# Reading the interface of a minibinder against a DUF1659 protein

The target was a DUF1659 domain-containing protein from Bacillales, possibly a single domain of it.

Target sequence: MASSQLTNSSLWLVFDNGINESTGKMVTKTKSFNNVKTAATAEQLYIIAEAFTNLQQLPLEVVERKDTSEILAE

Starting design, an 82-residue helical minibinder: GSKSSLKLFLLAFSVREIMEKHADKSKKERERTLEILKRALRNGAFSDKDAERFIEVLERIILSDDEEEAEAEVAAAAAAAQ

A model of the two together, with the target as the first chain:
């Protein structure tokens, strides 16, 4: 029987960096942190995202959490 | 990949962009901003060790009036973390 173990969580902040005039598409600037606790809640992460947004001038567009799990044989 | 949480933070946020955000703020306003950041960073999303490292670096950057000196201090801290 196999099991899954959550081993890493990352916080990804996507900031609005204007429009590419050639394509008409939004340009983004992404900042990521691969050291958040796997037990961190969405509320804790969003509070961090808002605080970090205030360290720079671009508006926050998306907050994402990315998780990595190890699959183990038993 | 990076070996240190501080190095990853510094890859995400440059000293320049942080200082530009706070360039027109008084020292008192910067201290208040720093207190809000400390409360957020200590909310449990990061380990206590990582949170305190981020706070230390942010304090040096946000309270500094000299970008070149702040960059040197942050670069020295990043080198020591390796």
């Amino acid at each position: 029987m196999a099991s899954s173990q959550l081993t890493n969580s990352s916080l990804w902040l996507v900031f609005d960096n204007g429009i590419n005039e050639s394509t008409g598409k939004m340009v983004t600037k992404t900042k990521s942190f691969n050291n958040v606790k796997t037990a961190a809640t969405a509320e804790q992460l969003y509070i961090i995202a808002e605080a970090f947004t205030n360290l720079q001038q671009l508006p926050l567009e998306v907050v994402e959490r990315k998780d990595t799990s190890e699959i183990l044989a038993e | 990949g990076s070996k240190s949480s501080l190095k990853l933070f510094l890859l995400a946020f440059s000293v320049r962009e942080i200082m530009e955000k706070h360039a027109d703020k008084s020292k008192k306003e910067r201290e208040r901003t720093l207190e809000i950041l400390k409360r957020a960073l200590r909310n449990g999303a990061f380990s206590d060790k990582d949170a305190e490292r981020f706070i230390e670096v942010l304090e040096r950057i946000i309270l500094s009036d000299d970008e070149e000196e702040a960059e040197a201090e942050v670069a020295a801290a990043a080198a020591a973390a390796q």

All structures and outcomes here were computed rather than measured, so they remain unverified predictions.

The binder's F9, F13, L41 and F46 gathered around target F52, with F13 and F46 also reaching target F33. Its I18, L37 and L58 leaned on target L55. Polar contacts ringed this hydrophobic center: binder E17 paired with target K29 and K31, K21 lay along target N54 to Q57, and the loop carrying N43 and A45 hydrogen-bonded to target Q44 and K37.

## 1. E17W and F46K

With E17W and F46K, predicted binding ended up far worse, and the variant could not be placed reliably. Tryptophan could not replace E17's salt bridges, and lysine put a charge where F46 had nestled among target F33, V36, I48 and F52. Either could have been responsible.

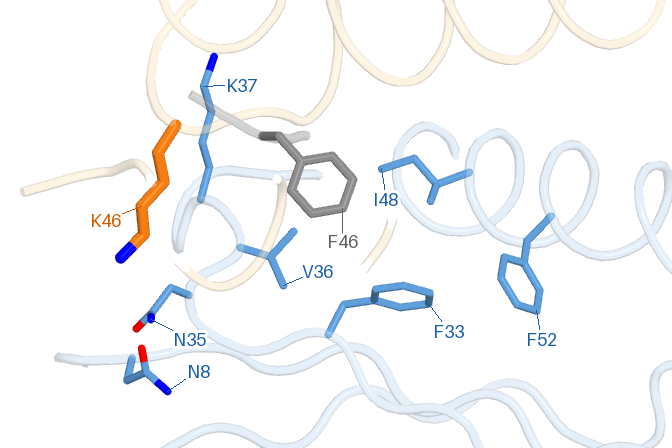
F46K near target F33, V36, I48 and F52, with the old side chain gray, the new one orange and target residues blue. In every panel, a dashed line is a polar contact in that particular model; the text counts only contacts that most of the models share.

## 2. S5T and E17Y

The predicted consequence of S5T and E17Y was weakened binding. T5 lost the serine's hydrogen bond to target N35. Y17 lay against target L55, Q56 and Q57, apparently poor compensation for the salt bridges, and A12 lost its backbone bond to target K31.

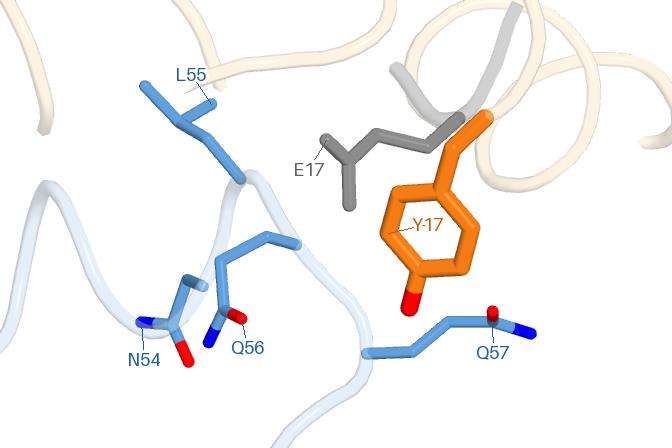
E17Y near target L55, Q56 and Q57, with the old binder laid onto the new pose.

## 3. I18T and A45G

I18T and A45G gave a far looser predicted binder than the running best, with no trustworthy placement. Threonine offered less hydrophobic surface to target L55, while glycine removed the methyl group beside target Q44 and may have loosened the loop.

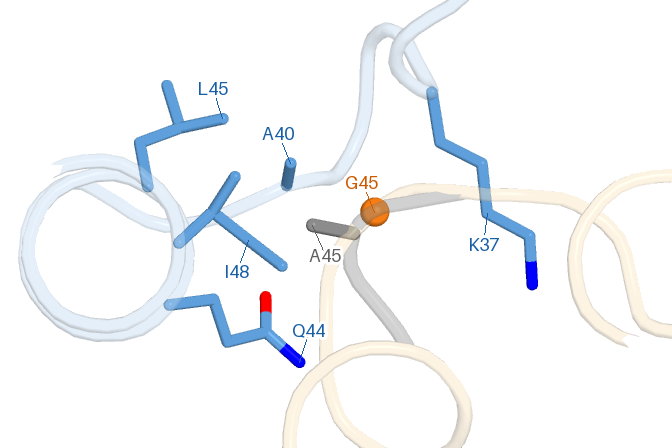
A45G near target K37 and Q44, with the variant laid onto the earlier design's pose.

## 4. N43D and A45G

Per the model, N43D and A45G probably lowered affinity sharply. Both positions kept the hydrogen bonds made by their own backbones, but the side-chain contacts with target Q44 disappeared, including the asparagine's bond to its backbone. Backbone bonds alone seemed insufficient here.

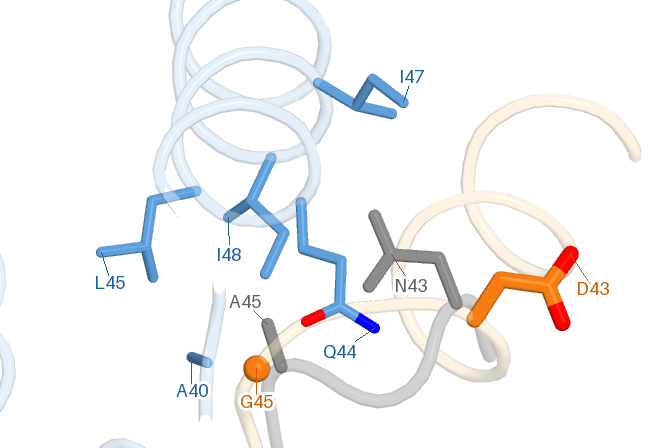
N43D and A45G near target A40, Q44 and I48.

## 5. L6K and F54K

Predicted binding after L6K and F54K was greatly reduced, and the docking became uncertain. Neither original residue had held a consistent target contact, so I suspect the lysines disturbed the binder's own hydrophobic packing.

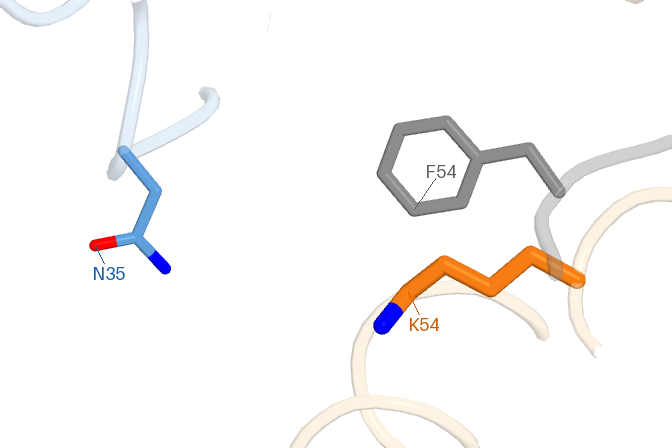
F54K with target N35.

## 6. L37S and F54I

L37S and F54I seemed inconsequential for predicted binding, and the starting design remained the running best. S37 only grazed target A51 and L55, where leucine had rested firmly, while binder A40 gained contact with target I47. I54 stayed off the interface. L37 therefore looked dispensable.

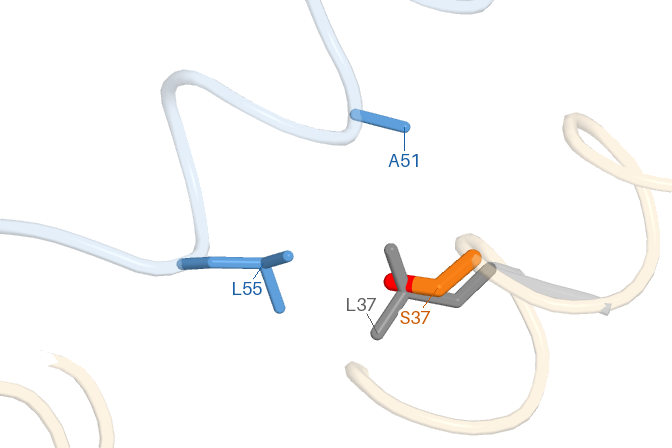
L37S beside target A51 and L55.

## 7. L8E and L37S

With L8E and L37S, predicted binding ended up better, and this variant became the running best. L8 had merely brushed target N34. E8 hydrogen-bonded to both its side chain and its backbone, and lay against target F33. S37 again eased away from the target, A40 met target I47, and I18 slackened against target L55. The glutamate's new bonds are the likeliest explanation, though it was never tested alone.

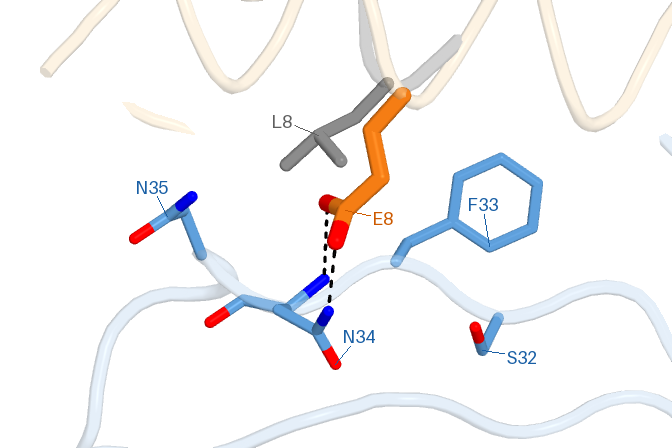
L8E beside target F33 and N34.

## 8. A77V and A78L

The predicted consequence of A77V and A78L was strengthened binding, and both were carried forward with E8 and S37. Neither position in helix 5 engaged the target before or after, and binder H22 lost contact with target L55. The contacts do not explain the gain; an effect on the binder's fold is possible.

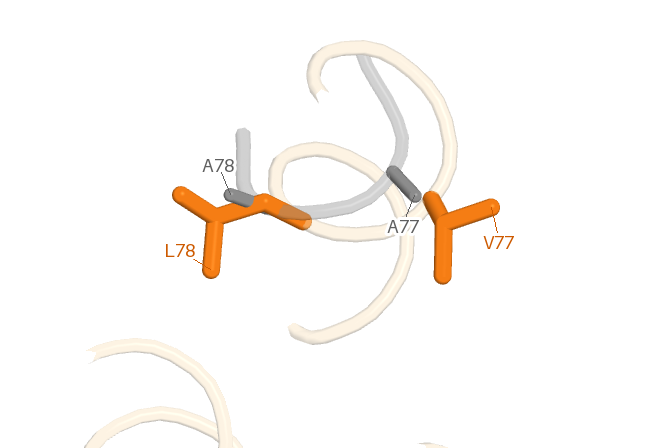
A77V and A78L, with no target residue close enough to be drawn.

## 9. K21L and I62K

K21L and I62K gave about as tight a predicted binder as the running best and were not kept. L21 still lay along target L55 to Q57 without lysine's hydrogen bond, suggesting that its aliphatic stem had mattered more than its charge. Position 62 remained peripheral.

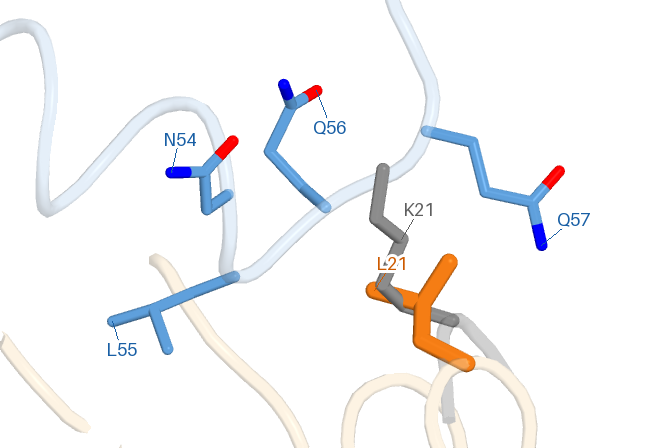
K21L along target N54 to Q57.

## 10. E8Y and A45W

Per the model, E8Y and A45W probably cut affinity severely. Y8 touched target N34 but made neither of glutamate's hydrogen bonds. W45 kept the backbone bond to target K37 and reached target I48, yet both it and N43 gave up interactions with target Q44, perhaps through crowding.

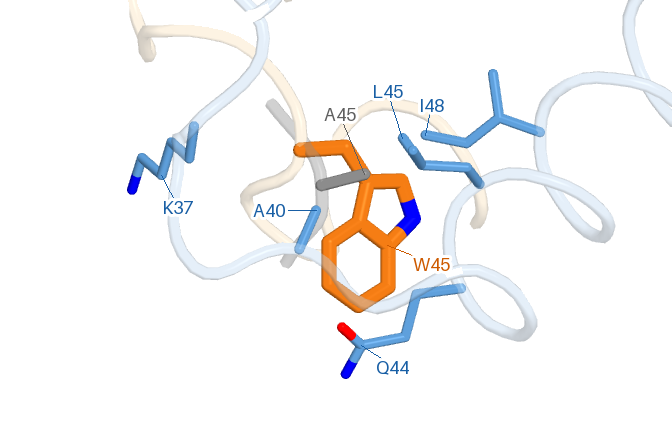
A45W near target K37, Q44 and I48.

## 11. K21R and H22Y

Predicted binding after K21R and H22Y was essentially unchanged, so the running best stood. R21 kept the bond to the backbone of target Q56, and both new residues bonded to the backbone of target N54. These additions may have been worth little at an edge where water competes.

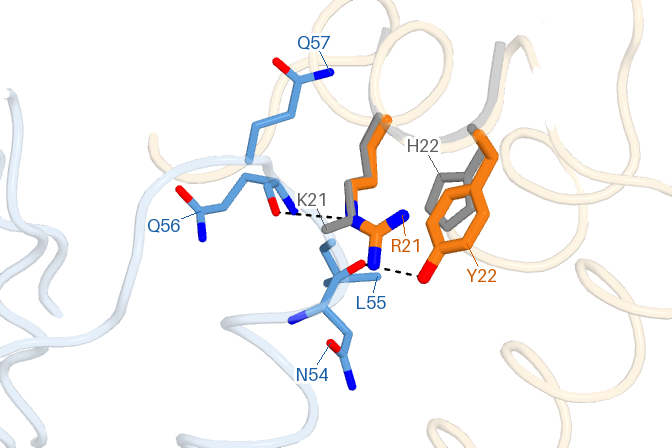
K21R and H22Y beside target N54 to Q57.

## 12. E8Y and L58A

E8Y and L58A seemed strongly unfavorable to predicted binding. This time Y8 made no lasting target contact, and A58 no longer reached target L55. A polar anchor and a hydrophobic contact vanished together, so their costs could not be separated.

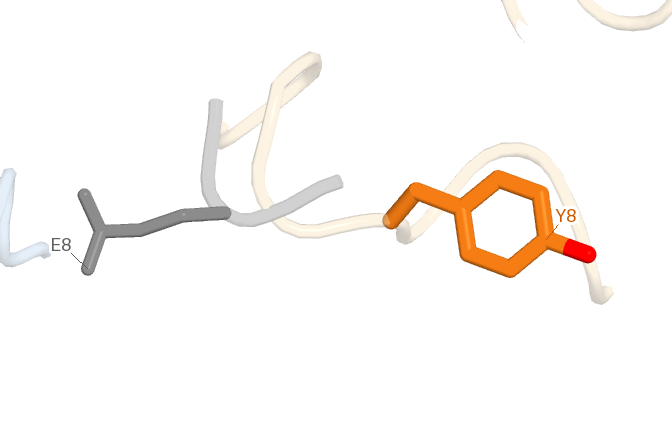
E8Y, with the old binder laid onto the new pose and no target residue close enough to be drawn.

## 13. N43L and G44E

With N43L and G44E, predicted binding ended up worse. Binder E44 formed a salt bridge with target K37, and L43 met target I47, but the asparagine's side-chain bond to the backbone of target Q44 was gone. That loss, or the loss of glycine's freedom in the loop, may have outweighed the gains.

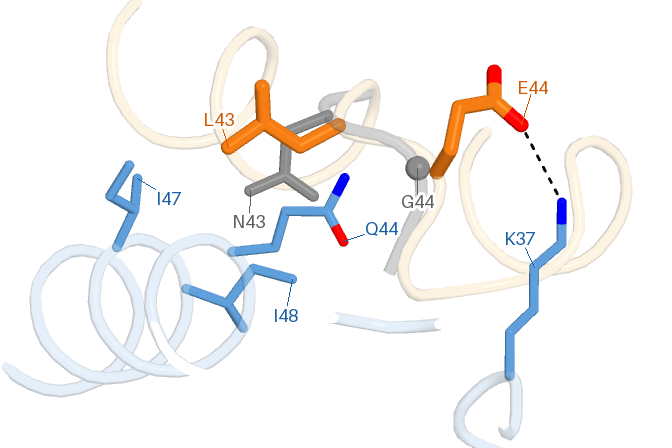
N43L and G44E near target K37, Q44 and I47.

## 14. A12E and I18Y

The predicted consequence of A12E and I18Y was greatly weakened binding. Y18 made fuller contact with target L55, and E12 kept the backbone bond to target K31. However, binder positions 8, 12 and 13 all lost target F33, suggesting that a larger, charged residue fitted poorly against this strand.

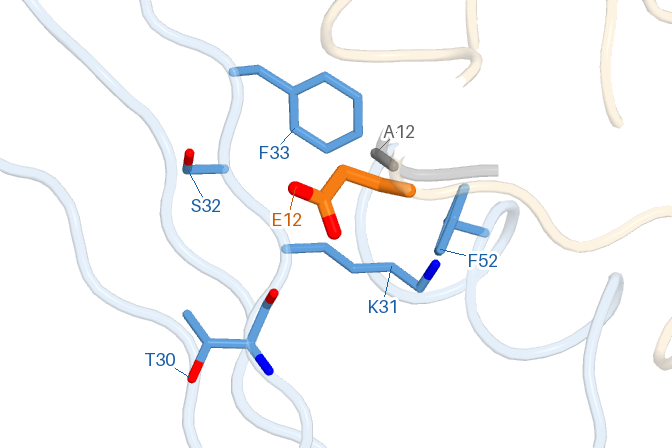
A12E against target K31 and F33.

## 15. F13L and N43S

F13L and N43S gave a looser predicted binder than the running best. Leucine held target F52 and L55 but lost the ring's reach to target K31, F33 and Q56. The shorter S43 kept only its backbone bond to target Q44. Both plausibly contributed.

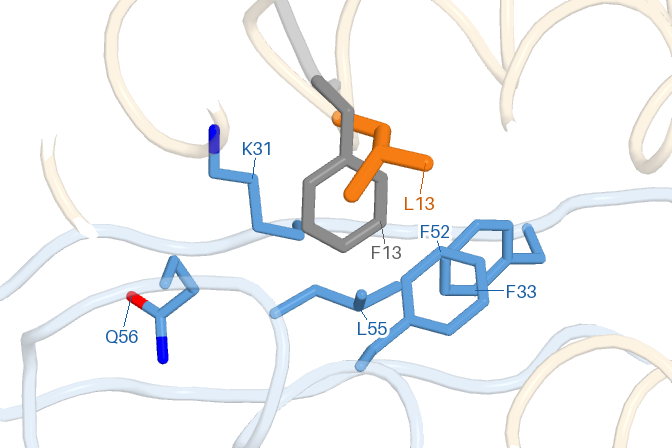
F13L among target K31, F33, F52, L55 and Q56.

## 16. S5Q and A40F

Per the model, S5Q and A40F probably lowered affinity. Q5 bonded to the backbone of target N34 instead of to N35, and F40 added target A51 to its contact with I47. Meanwhile F13 and E17 both lost target K31, so the added bulk may have nudged the binder off that strand.

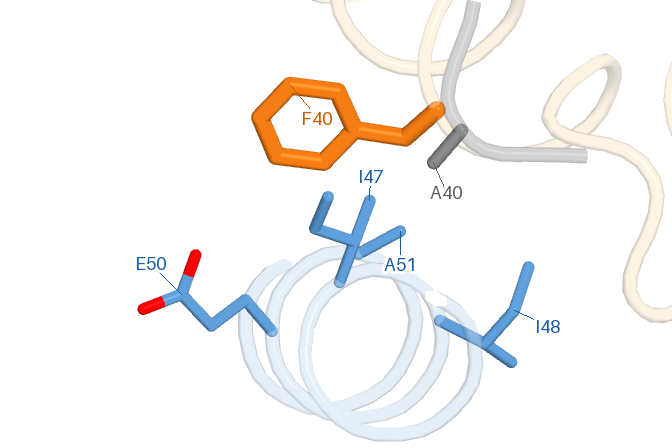
A40F beside target I47 and A51.

## 17. F13P and A45Q

Predicted binding after F13P and A45Q was greatly reduced, with no dependable binding arrangement. Proline removed the central aromatic ring and constrained the backbone, while glutamine may have crowded the loop beside target K37 and Q44.

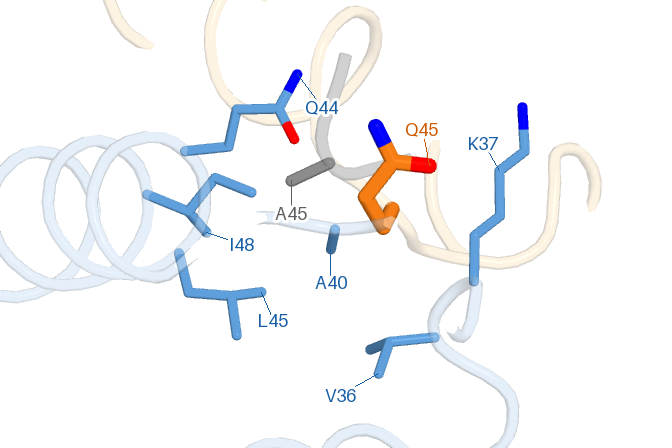
A45Q near target K37, Q44 and I48.

## 18. F13K and A45S

F13K and A45S seemed strongly unfavorable to predicted binding. The binder shifted, neither new residue held the target, and bonds from S5 and E8 were lost. Lysine was probably ill suited to the hydrophobic center, though serine's share is unknown.

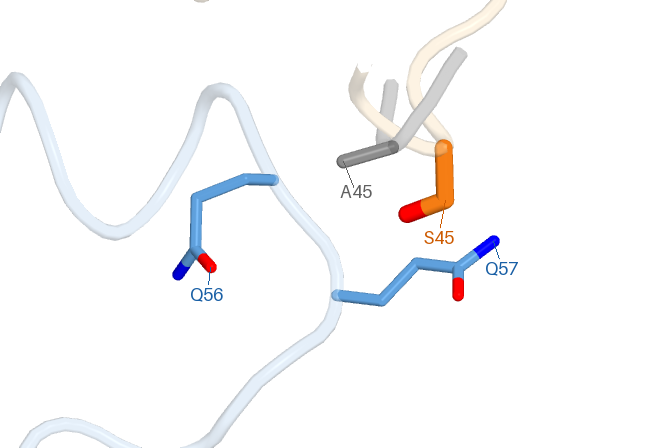
A45S with target Q56 and Q57, the old binder laid onto the new pose.

## What the target wants

The best design was variant 8, carrying L8E, L37S, A77V and A78L. It was predicted to bind better than the start, with a confidently modelled interface.

Final sequence: GSKSSLKEFLLAFSVREIMEKHADKSKKERERTLEISKRALRNGAFSDKDAERFIEVLERIILSDDEEEAEAEVAAVLAAAQ

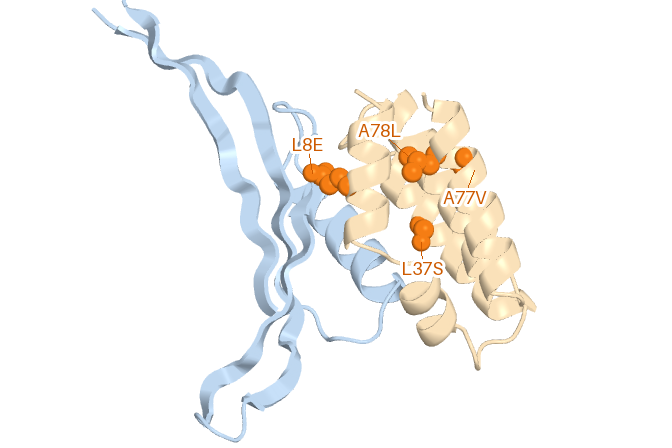
The final complex, with the target pale blue, the binder pale orange and side chains that differ from the start as orange spheres.

Because substitutions came in pairs, individual preferences are inferences. The predictions favor hydrophobic cover over target F33, I48, F52 and L55, supplied by binder F9, F13, L41, F46 and L58, with aromatic rings at 13 and 46. Around it, they favor well-placed polar groups: S5 for target N35, E8 for target N34, E17 for target K29 and K31, and N43 for target Q44. Alanine appears to suit binder positions 12 and 45, where the backbones meet. Positions 21, 22 and 37 look more forgiving, and V77 and L78 were favored together without touching the target.

The predictions argue against putting charge in the hydrophobic center or the binder's likely core, replacing E8 or E17 with aromatics, and gaining peripheral contacts at the expense of those with target K31, F33 and Q44.